Interviewer: The binder, an antibody Fv, covers several strands of its target, the neighbouring loops and the edge of a helix. That target is a bacterial DUF4926 domain-containing protein.

Target: MMNELNRFVLTEDLPEHGLSAGDLGTIVMVHQPEGDYSGPEGYTAEFTFLTGETRAVVDLRPDQVRPARDGEVARATKAA

Starting design: VH: EVQLVESGGGLVQPGGSLRLSCAASGFTISSYKMHWVRQAPGKGLEWVGAILPAKGLTNYADSVKGRFTISADTSKNTAYLQMNSLRAEDTAVYYCARLTLGLPAFILRYWGQGTLVTVSS VL: DIQMTQSPSSLSASVGDRVTITCRASQVIDDELAWYQQKPGKAPKLLIYAADNLQSGVPSRFSGSGSGTDFTLTISSLQPEDFATYYCQQSYSSSRTFGQGTKVEIK

Predicted structure:
């Protein structure tokens, strides 16, 4: 389970948003299930360019995110 | 009880502007993503856009991009849809809706009653 | 955007009939599909979420099935209050696109 402001690594491509597996994002909201729904939590996440400008805002399932691991670093590359 | 109440609809000439409001009660909008959906008379539902009020982050359908602006005032627990450069095809009932929680809960469970916008000479 | 195509666009049926409505997505959306009912002058009402989960308070004559790209809403025995328009909606992408609707009318 991820929390608000956690950094995460995208686990699959999202071509409709111009995003690739391995892209780094930030959780900006966690959607907990309400009493009638038994599904897992959901996330709203922001991806930014290195300049800080918003690149994409997407809703994600838990299987589309993984925590950033100790020692992982960002590397400048062109967006897909 | 979750309630959403739209207001601000009316008759407007092509090229005109109109601002719709969505007053929320029973929840705090800064904790949710808010959506606008419209329905032309006798037609189907069309997603217009969304806002994450806590961060001010927005998304828009291509059909309204550059003409419509979604905003929120968390102190009034209200979301807004500013519509500019209106066209006849923007004539519709406009609903606000709240994204429900979690997976599969990225669906629109709570809807307002809608407010009619008519764009006509 | 993910396109959602419903079939049929309209149908006529009698009380007691079994009604089946289909929805096809332009790409795989797993089970991220919802069904809504809308009556004239009213906001849409959620019926089914995650393809086959019945929303609380919805009669058991409604059921959903499907995954991937092809989905079905079934009303096992049509009641007078079920004459309405039905929409599918994908929740896989942030755009939340809807099908064009299926109008169920009294025969």
């Amino acid at each position: 389970m991820m929390n608000e402001l956690n950094r995460f690594v995208l686990t699959e491509d999202l071509p409709e948003h111009g995003l690739s597996a391995g892209d780094l994002g930030t959780i900006v909201m966690v959607h907990q299930p309400e009493g009638d729904y038994s599904g897992p939590e959901g996330y709203t996440a922001e991806f930014t360019f290195l300049t800080g400008e918003t690149r994409a805002v997407v809703d994600l399932r838990p299987d589309q995110v993984r925590p950033a691991r100790d020692g992982e670093v960002a590397r400048a590359t062109k967006a897909a | 009880e979750v309630q959403l109440v739209e207001s601000g609809g009316g008759l407007v000439q092509p090229g005109g502007s109109l601002r719709l409001s969505c007053a929320a009660s029973g929840f705090t909008i800064s904790s949710y993503k808010m959506h606008w959906v419209r329905q032309a008379p006798g037609k189907g539902l069309e997603w217009v856009g969304a806002i994450l009020p806590a961060k001010g982050l927005t998304n828009y359908a291509d059909s309204v991009k550059g003409r419509f602006t979604i905003s929120a005032d968390t102190s009034k627990n209200t979301a807004y849809l500013q519509m500019n450069s209106l066209r006849a095809e923007d004539t519709a009932v406009y609903y606000c809706a709240r994204l429900t929680l979690g997976l599969p809960a990225f669906i629109l469970r709570y809807w307002g009653q809608g407010t009619l916008v008519t764009v006509s000479s | 955007d993910i396109q959602m195509t419903q079939s049929p666009s309209s149908l006529s049926a009698s009380v007691g009939d079994r009604v089946t409505i289909t929805c096809r997505a332009s790409q795989v959306i797993d089970d991220e599909l919802a069904w809504y009912q809308q009556k004239p002058g009213k906001a849409p009402k959620l019926l089914i979420y995650a393809a086959d989960n019945l929303q609380s308070g919805v009669p058991s004559r409604f059921s959903g099935s499907g995954s991937g790209t092809d989905f079905t809403l079934t009303i096992s025995s049509l009641q007078p209050e079920d004459f309405a328009t039905y929409y599918c909606q994908q929740s896989y992408s942030s755009s939340r696109t809807f099908g064009q609707g299926t109008k169920v009318e009294i025969k």

How does the binder sit on this surface?

Designer: Every structure and binding effect here is computed, and none is an experimental finding. Numbering is sequential along each chain. CDR-H2 lies on the target's strands at Val28, Met29 and Val57, while CDR-H3 meets its loop around Glu34 and Tyr37. Heavy-chain Lys33 and light-chain Arg96 both form salt bridges with target Asp59.

Interviewer: The first mutant has heavy-chain Ser30 to Tyr, Tyr32 to Phe, Asn59 to Tyr and Leu103 to His. What happens?

Designer: It is expected to reduce affinity. The first three positions only graze the target, but Leu103 in CDR-H3 lies against target Pro40, Arg61 and Pro62. Polar histidine may suit that patch less, though the mutant cannot be placed reliably and no swap can be singled out.

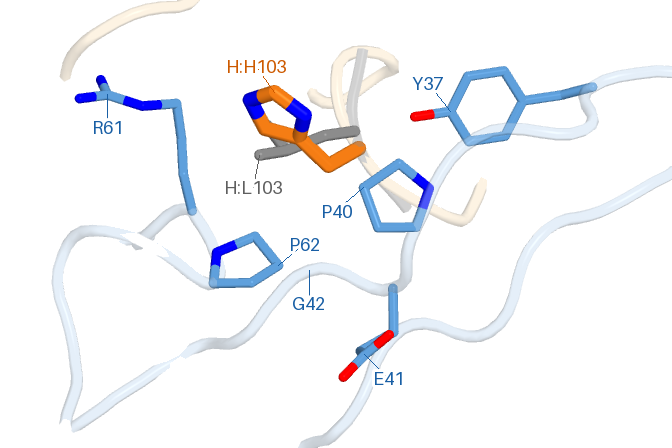
Heavy-chain Leu103 to His near target Pro40, Arg61 and Pro62, with the old side chain gray, the new orange and target residues blue. Dashes in these pictures mark polar contacts in a single prediction; the description keeps to bonds found in a majority of the models.

Interviewer: What about heavy-chain Lys33 to Arg alone, in CDR-H1?

Designer: That is expected to reduce affinity. Arginine keeps the charge that pairs with target Asp59, yet no dependable pose emerges. Its bulkier tip may fit less well.

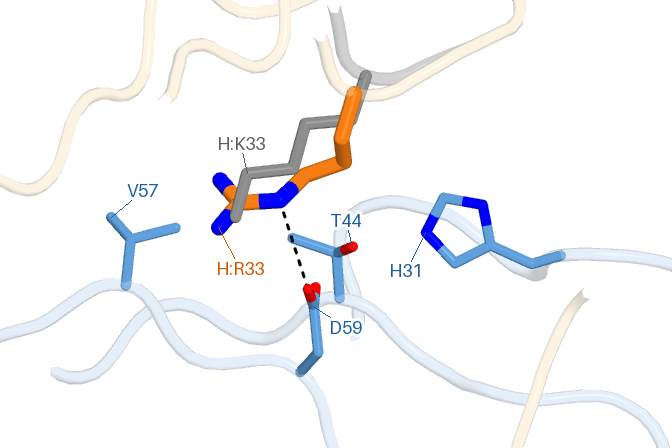
Heavy-chain Lys33 to Arg beside target Thr44 and Asp59.

Interviewer: And heavy-chain Tyr110 to Val with light-chain Ser93 to Ile?

Designer: The pair is expected to reduce affinity. Tyr110 in CDR-H3 has no lasting contact, while Ser93 in CDR-L3 rests on target Glu16. Isoleucine may be a poor neighbour for that acid, but the mutant's placement is uncertain.

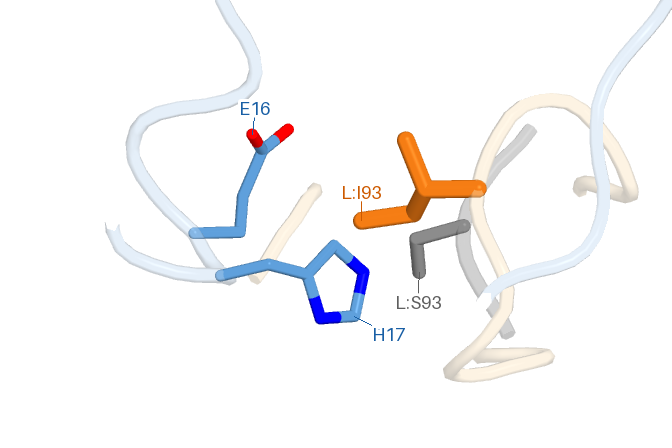
Light-chain Ser93 to Ile near target Glu16 and His17.

Interviewer: Suppose light-chain Glu32, in CDR-L1, goes to Arg.

Designer: Predicted affinity is essentially unchanged. Glutamate only brushes target Arg61, whereas arginine lies against it, perhaps offsetting repulsion with packing. Light-chain Ser94 also loses its hydrogen bond to the backbone of target Asp59. The starting design remains the incumbent.

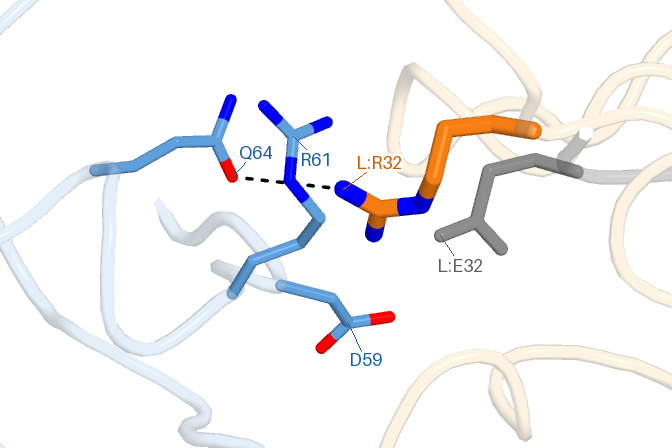
Light-chain Glu32 to Arg beside target Arg61.

Interviewer: How about heavy-chain Tyr110 to Leu with light-chain Ser94 to Leu?

Designer: These are expected to reduce affinity. Leucine at 94, in CDR-L3, lacks a hydroxyl to offer the backbone of target Asp59. That may matter, but the pose is unresolved and Tyr110 changes too.

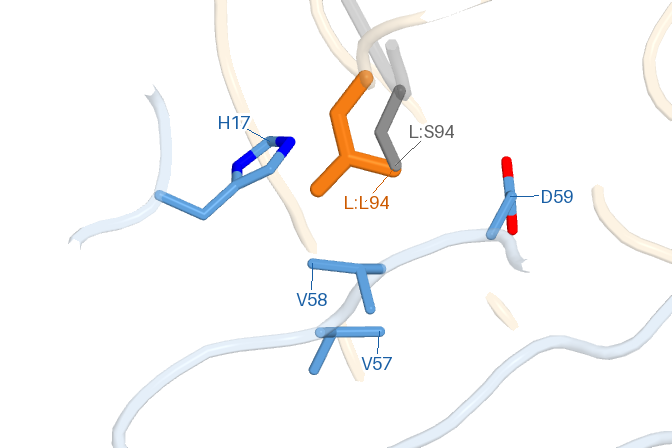
Light-chain Ser94 to Leu near target Val58 and Asp59.

Interviewer: What of light-chain Ser94 to Gly with Arg96 to Trp?

Designer: This mutant is expected to reduce affinity. It has no trustworthy pose, but it removes a hydroxyl and a positive charge from CDR-L3, plausibly depriving target Asp59 of both partners there.

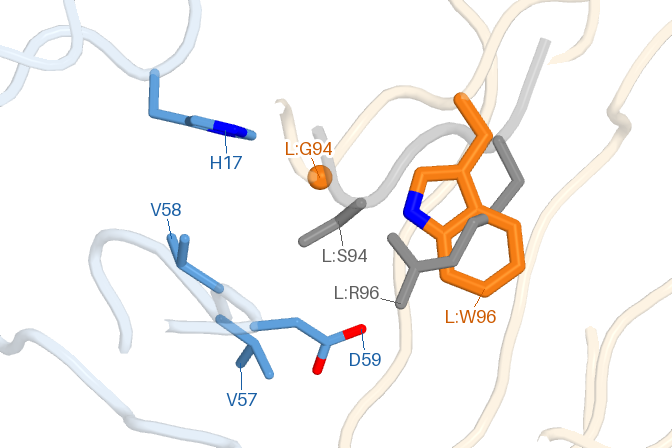
Light-chain Ser94 to Gly and Arg96 to Trp near target His17 and Asp59.

Interviewer: And heavy-chain Thr100 to Val, in CDR-H3?

Designer: The swap is expected to enhance affinity, making this mutant the incumbent. Threonine hydrogen-bonds to target Glu34 and touches Tyr37; valine, similar in shape but nonpolar, packs against Glu34 instead. Heavy-chain Leu101 gains target Glu41 and light-chain Tyr92 gains target Glu16, while heavy-chain Leu103 leaves target Arg61 and Pro62. The benefit may come from the loop resettling.

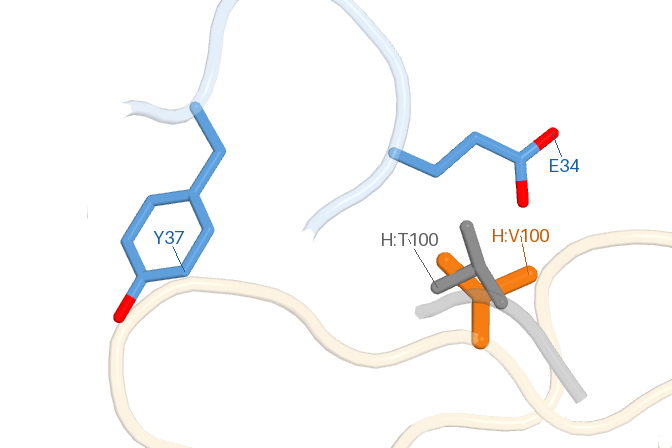
Heavy-chain Thr100 to Val beside target Glu34 and Tyr37.

Interviewer: Next come heavy-chain Lys33 to Asn, Leu57 to Lys, Val100 to Tyr and Tyr110 to Asn.

Designer: They are expected to reduce affinity sharply, and no reliable complex emerges. The mutant removes a charge paired with target Asp59, adds one where Leu57 in CDR-H2 covers target Val28 and Val57, and puts a large ring where valine meets target Glu34. Any of these could contribute.

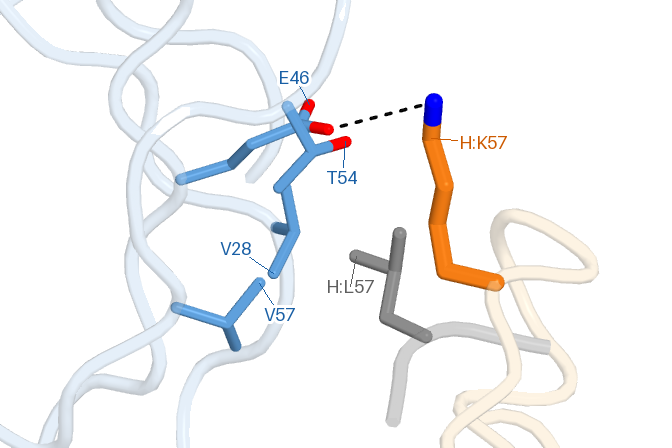
Heavy-chain Leu57 to Lys near target Val28, Glu46 and Val57.

Interviewer: What about heavy-chain Gly102 to Ala, in CDR-H3, with light-chain Ser94 to Gly?

Designer: The combination is expected to reduce affinity. Alanine improves contact with target Tyr37, but glycine at 94 loses serine's hydrogen bonds to target His17 and the Asp59 backbone. That loss seems the likelier cause.

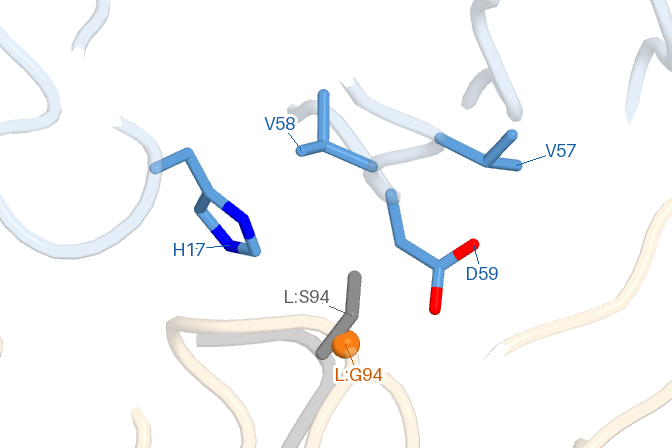
Light-chain Ser94 to Gly near target His17 and Asp59.

Interviewer: And heavy-chain Asn59 to Gln with light-chain Ser95 to Arg?

Designer: Together they are expected to enhance affinity, and both join the incumbent. In CDR-H2, asparagine scarcely reaches target Val57, whereas the longer glutamine packs against it and hydrogen-bonds to its backbone, although heavy-chain Leu57 loses touch with it. Arg95 in CDR-L3 just brushes target His17, where serine had no stable contact. Glutamine looks more involved, but neither swap is isolated.

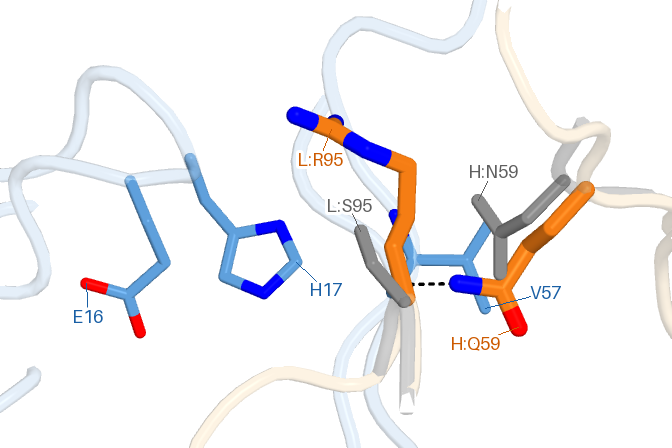
Heavy-chain Asn59 to Gln and light-chain Ser95 to Arg near target Val57 and His17.

Interviewer: What if heavy-chain Lys33 to Arg and light-chain Glu32 to Arg come together?

Designer: They are expected to reduce affinity. Arg33 keeps the bridge to target Asp59 and adds contact with Thr44. Arg32 replaces the incumbent's salt bridge to target Arg61 with a like-charge encounter. The earlier single swaps point toward Arg33, though the lost bridge could also count.

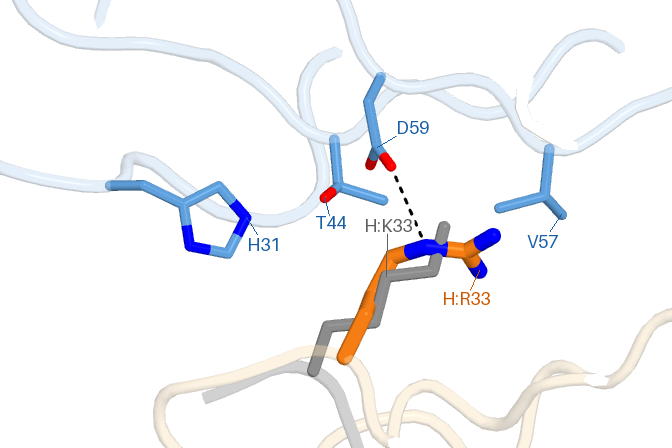
Heavy-chain Lys33 to Arg near target His31, Thr44 and Asp59.

Interviewer: How does heavy-chain Phe106 to Trp fare, in CDR-H3?

Designer: It is expected to leave affinity about the same, so the incumbent stays. Both rings contact target His31, Gly42 and Asp59, with tryptophan trading Leu60 for Tyr43. The site seems to accept either, and new hydrogen bonds elsewhere bring no net gain.

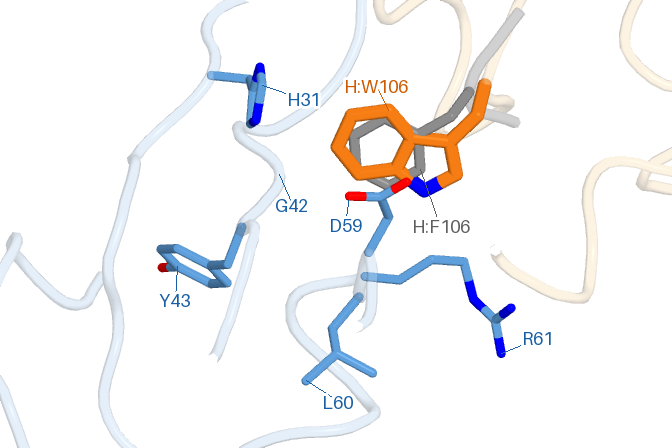
Heavy-chain Phe106 to Trp among target His31, Gly42, Tyr43, Asp59 and Leu60.

Interviewer: Consider heavy-chain Ser30 to Ala, Leu52 to Asn, Arg98 to Ser and Leu103 to Met.

Designer: That set is expected to reduce affinity greatly. Leu52 in CDR-H2 covers target Val28, Met29 and Thr44, a largely nonpolar patch ill suited to asparagine. Serine cannot replace the salt bridge from Arg98 in CDR-H3 to target Glu34. The other two positions touch less, but without a credible pose these explanations are inferences.

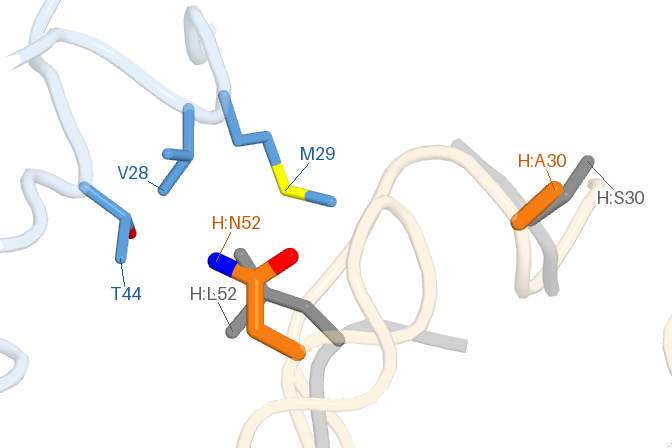
Heavy-chain Leu52 to Asn and Ser30 to Ala near target Val28, Met29 and Thr44, with the mutant laid onto the earlier design's pose.

Interviewer: And heavy-chain Gly102 to Arg and Leu103 to Pro, with light-chain Glu32 to Arg and Ser94 to Thr?

Designer: This mutant is expected to enhance affinity and becomes the incumbent. Where glycine hardly touches the target, Arg102 forms a salt bridge with target Glu34 and both hydrogen-bonds to and packs against Tyr37, which loses other binder contacts. Pro103 extends leucine's contact with target Gly39 to Pro33 and Pro40, perhaps also stiffening CDR-H3. Thr94 keeps the bond to the target Asp59 backbone and adds contacts with His17 and Val58. Arg32 again gives up the bridge to target Arg61, so it may simply be tolerated. The credit cannot be divided.

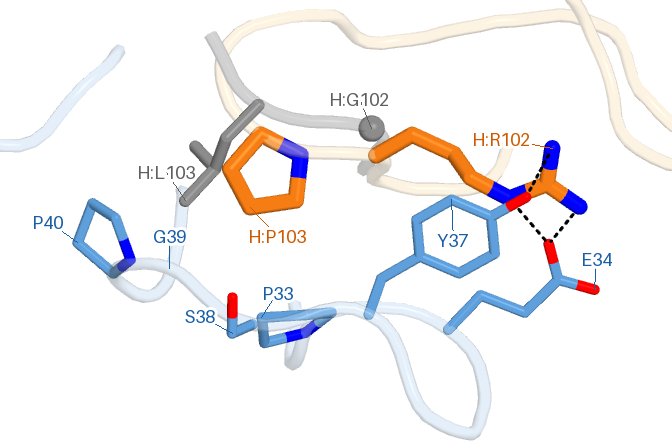
Heavy-chain Gly102 to Arg and Leu103 to Pro against target Pro33, Glu34, Tyr37, Gly39 and Pro40.

Interviewer: What about heavy-chain Leu52 to Ile, Pro103 to Leu and Pro104 to Tyr, plus light-chain Tyr92 to Phe?

Designer: These are expected to reduce affinity. Ile52 loses target Val28, and Leu103 keeps none of proline's contacts. Tyr104 gains packing on target Arg61 and Phe92 retains target Glu16, but hydrogen bonds to target Tyr37 and Asp59 disappear. Removing both prolines may loosen CDR-H3.

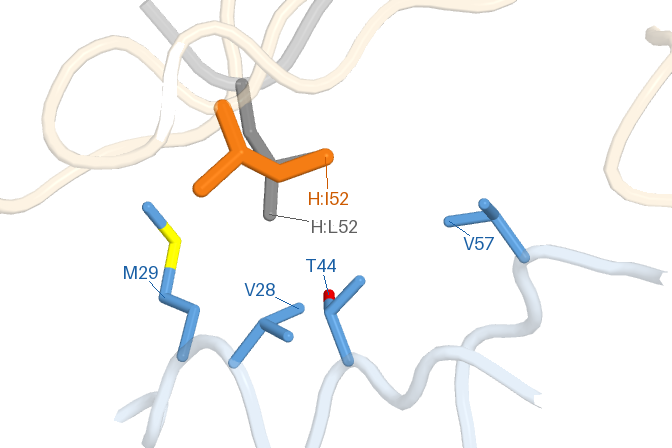
Heavy-chain Leu52 to Ile near target Val28, Met29 and Thr44.

Interviewer: And heavy-chain Pro104 to Arg by itself?

Designer: It is expected to reduce affinity. Either residue only skims target Arg61, but heavy-chain Pro103 shifts from target Pro33 and Gly39 toward Tyr37, and heavy-chain Arg102 loses its hydrogen bond to that tyrosine. Pro104 probably holds its neighbours in position.

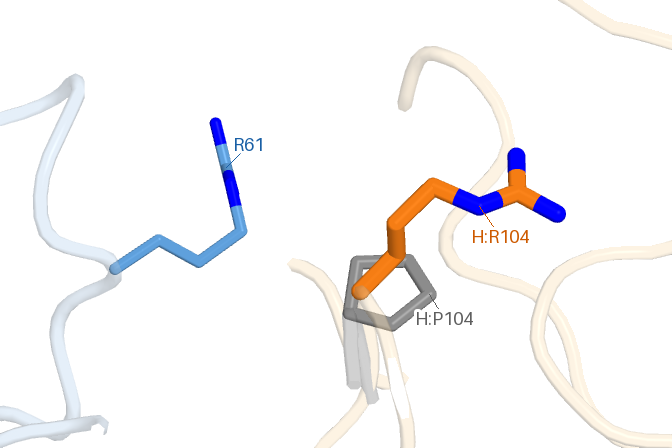
Heavy-chain Pro104 to Arg near target Arg61.

Interviewer: What if heavy-chain Gln59 to Asn accompanies Pro104 to Arg?

Designer: The pair is also expected to reduce affinity. Asparagine keeps the hydrogen bond to the target Val57 backbone but loses the packing. The same CDR-H3 disturbance recurs, so asparagine's own cost is unclear.

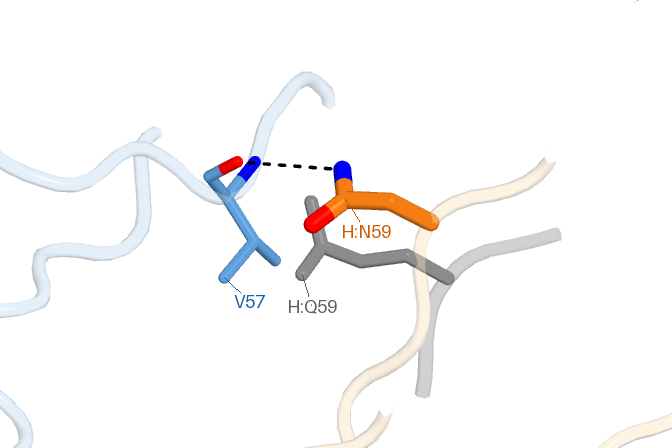
Heavy-chain Gln59 to Asn beside target Val57.

Interviewer: Take heavy-chain Leu52 to Arg and Leu57 to Phe, with light-chain Tyr92 to Asp and Ser93 to Tyr.

Designer: They are expected to reduce affinity substantially. Arg52 gains a salt bridge to target Glu4 and a bond to the Val28 backbone, but loses packing on Val28 and Thr44. Phe57 keeps leucine's contacts, and Tyr93 spreads from target Glu16 onto Leu14 and His17. Asp92 loses contact with target Glu16, possibly through repulsion. Poorly placed charges may outweigh the added contacts.

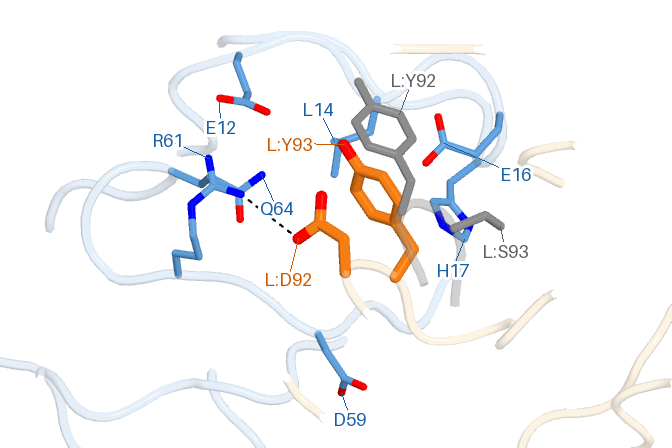
Light-chain Tyr92 to Asp and Ser93 to Tyr near target Leu14, Glu16 and His17.

Interviewer: Which design comes out best overall?

Designer: The incumbent, which has a confidently modelled interface and is expected to enhance affinity greatly over the start. It carries heavy-chain Gln59, Val100, Arg102 and Pro103, and light-chain Arg32, Thr94 and Arg95.

Final design: VH: EVQLVESGGGLVQPGGSLRLSCAASGFTISSYKMHWVRQAPGKGLEWVGAILPAKGLTQYADSVKGRFTISADTSKNTAYLQMNSLRAEDTAVYYCARLVLRPPAFILRYWGQGTLVTVSS VL: DIQMTQSPSSLSASVGDRVTITCRASQVIDDRLAWYQQKPGKAPKLLIYAADNLQSGVPSRFSGSGSGTDFTLTISSLQPEDFATYYCQQSYSTRRTFGQGTKVEIK

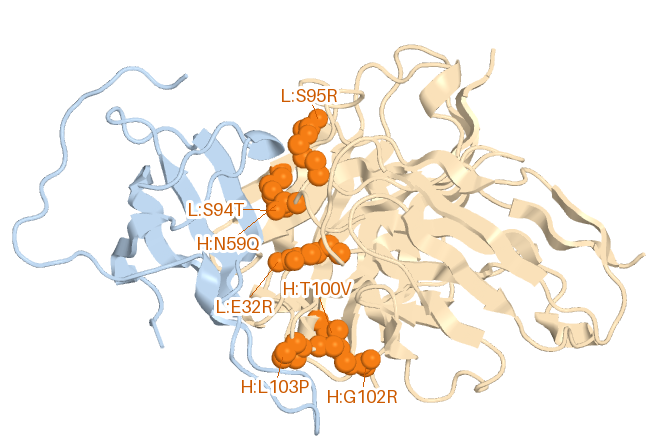
The whole final complex, with the target pale blue, the binder pale orange and side chains that differ from the start as orange spheres.

Interviewer: So what does this target want from a binder?

Designer: The predictions favor positive partners for target Asp59, with lysine at heavy-chain 33 and arginine at light-chain 96, plus a small hydroxyl side chain at light-chain 94 for its backbone. On the strands, they favor leucines at heavy-chain 52 and 57, glutamine at 59 and an aromatic ring at 106. Against the target's Glu34 and Tyr37 loop, they favor heavy-chain Val100 and Arg102, followed by prolines at 103 and 104.

They argue against arginine at heavy-chain 33 or 104. More tentatively, since these swaps come in groups, they disfavor polar residues at heavy-chain 52, an acid at light-chain 92 near target Glu16, and losing the hydroxyl at light-chain 94.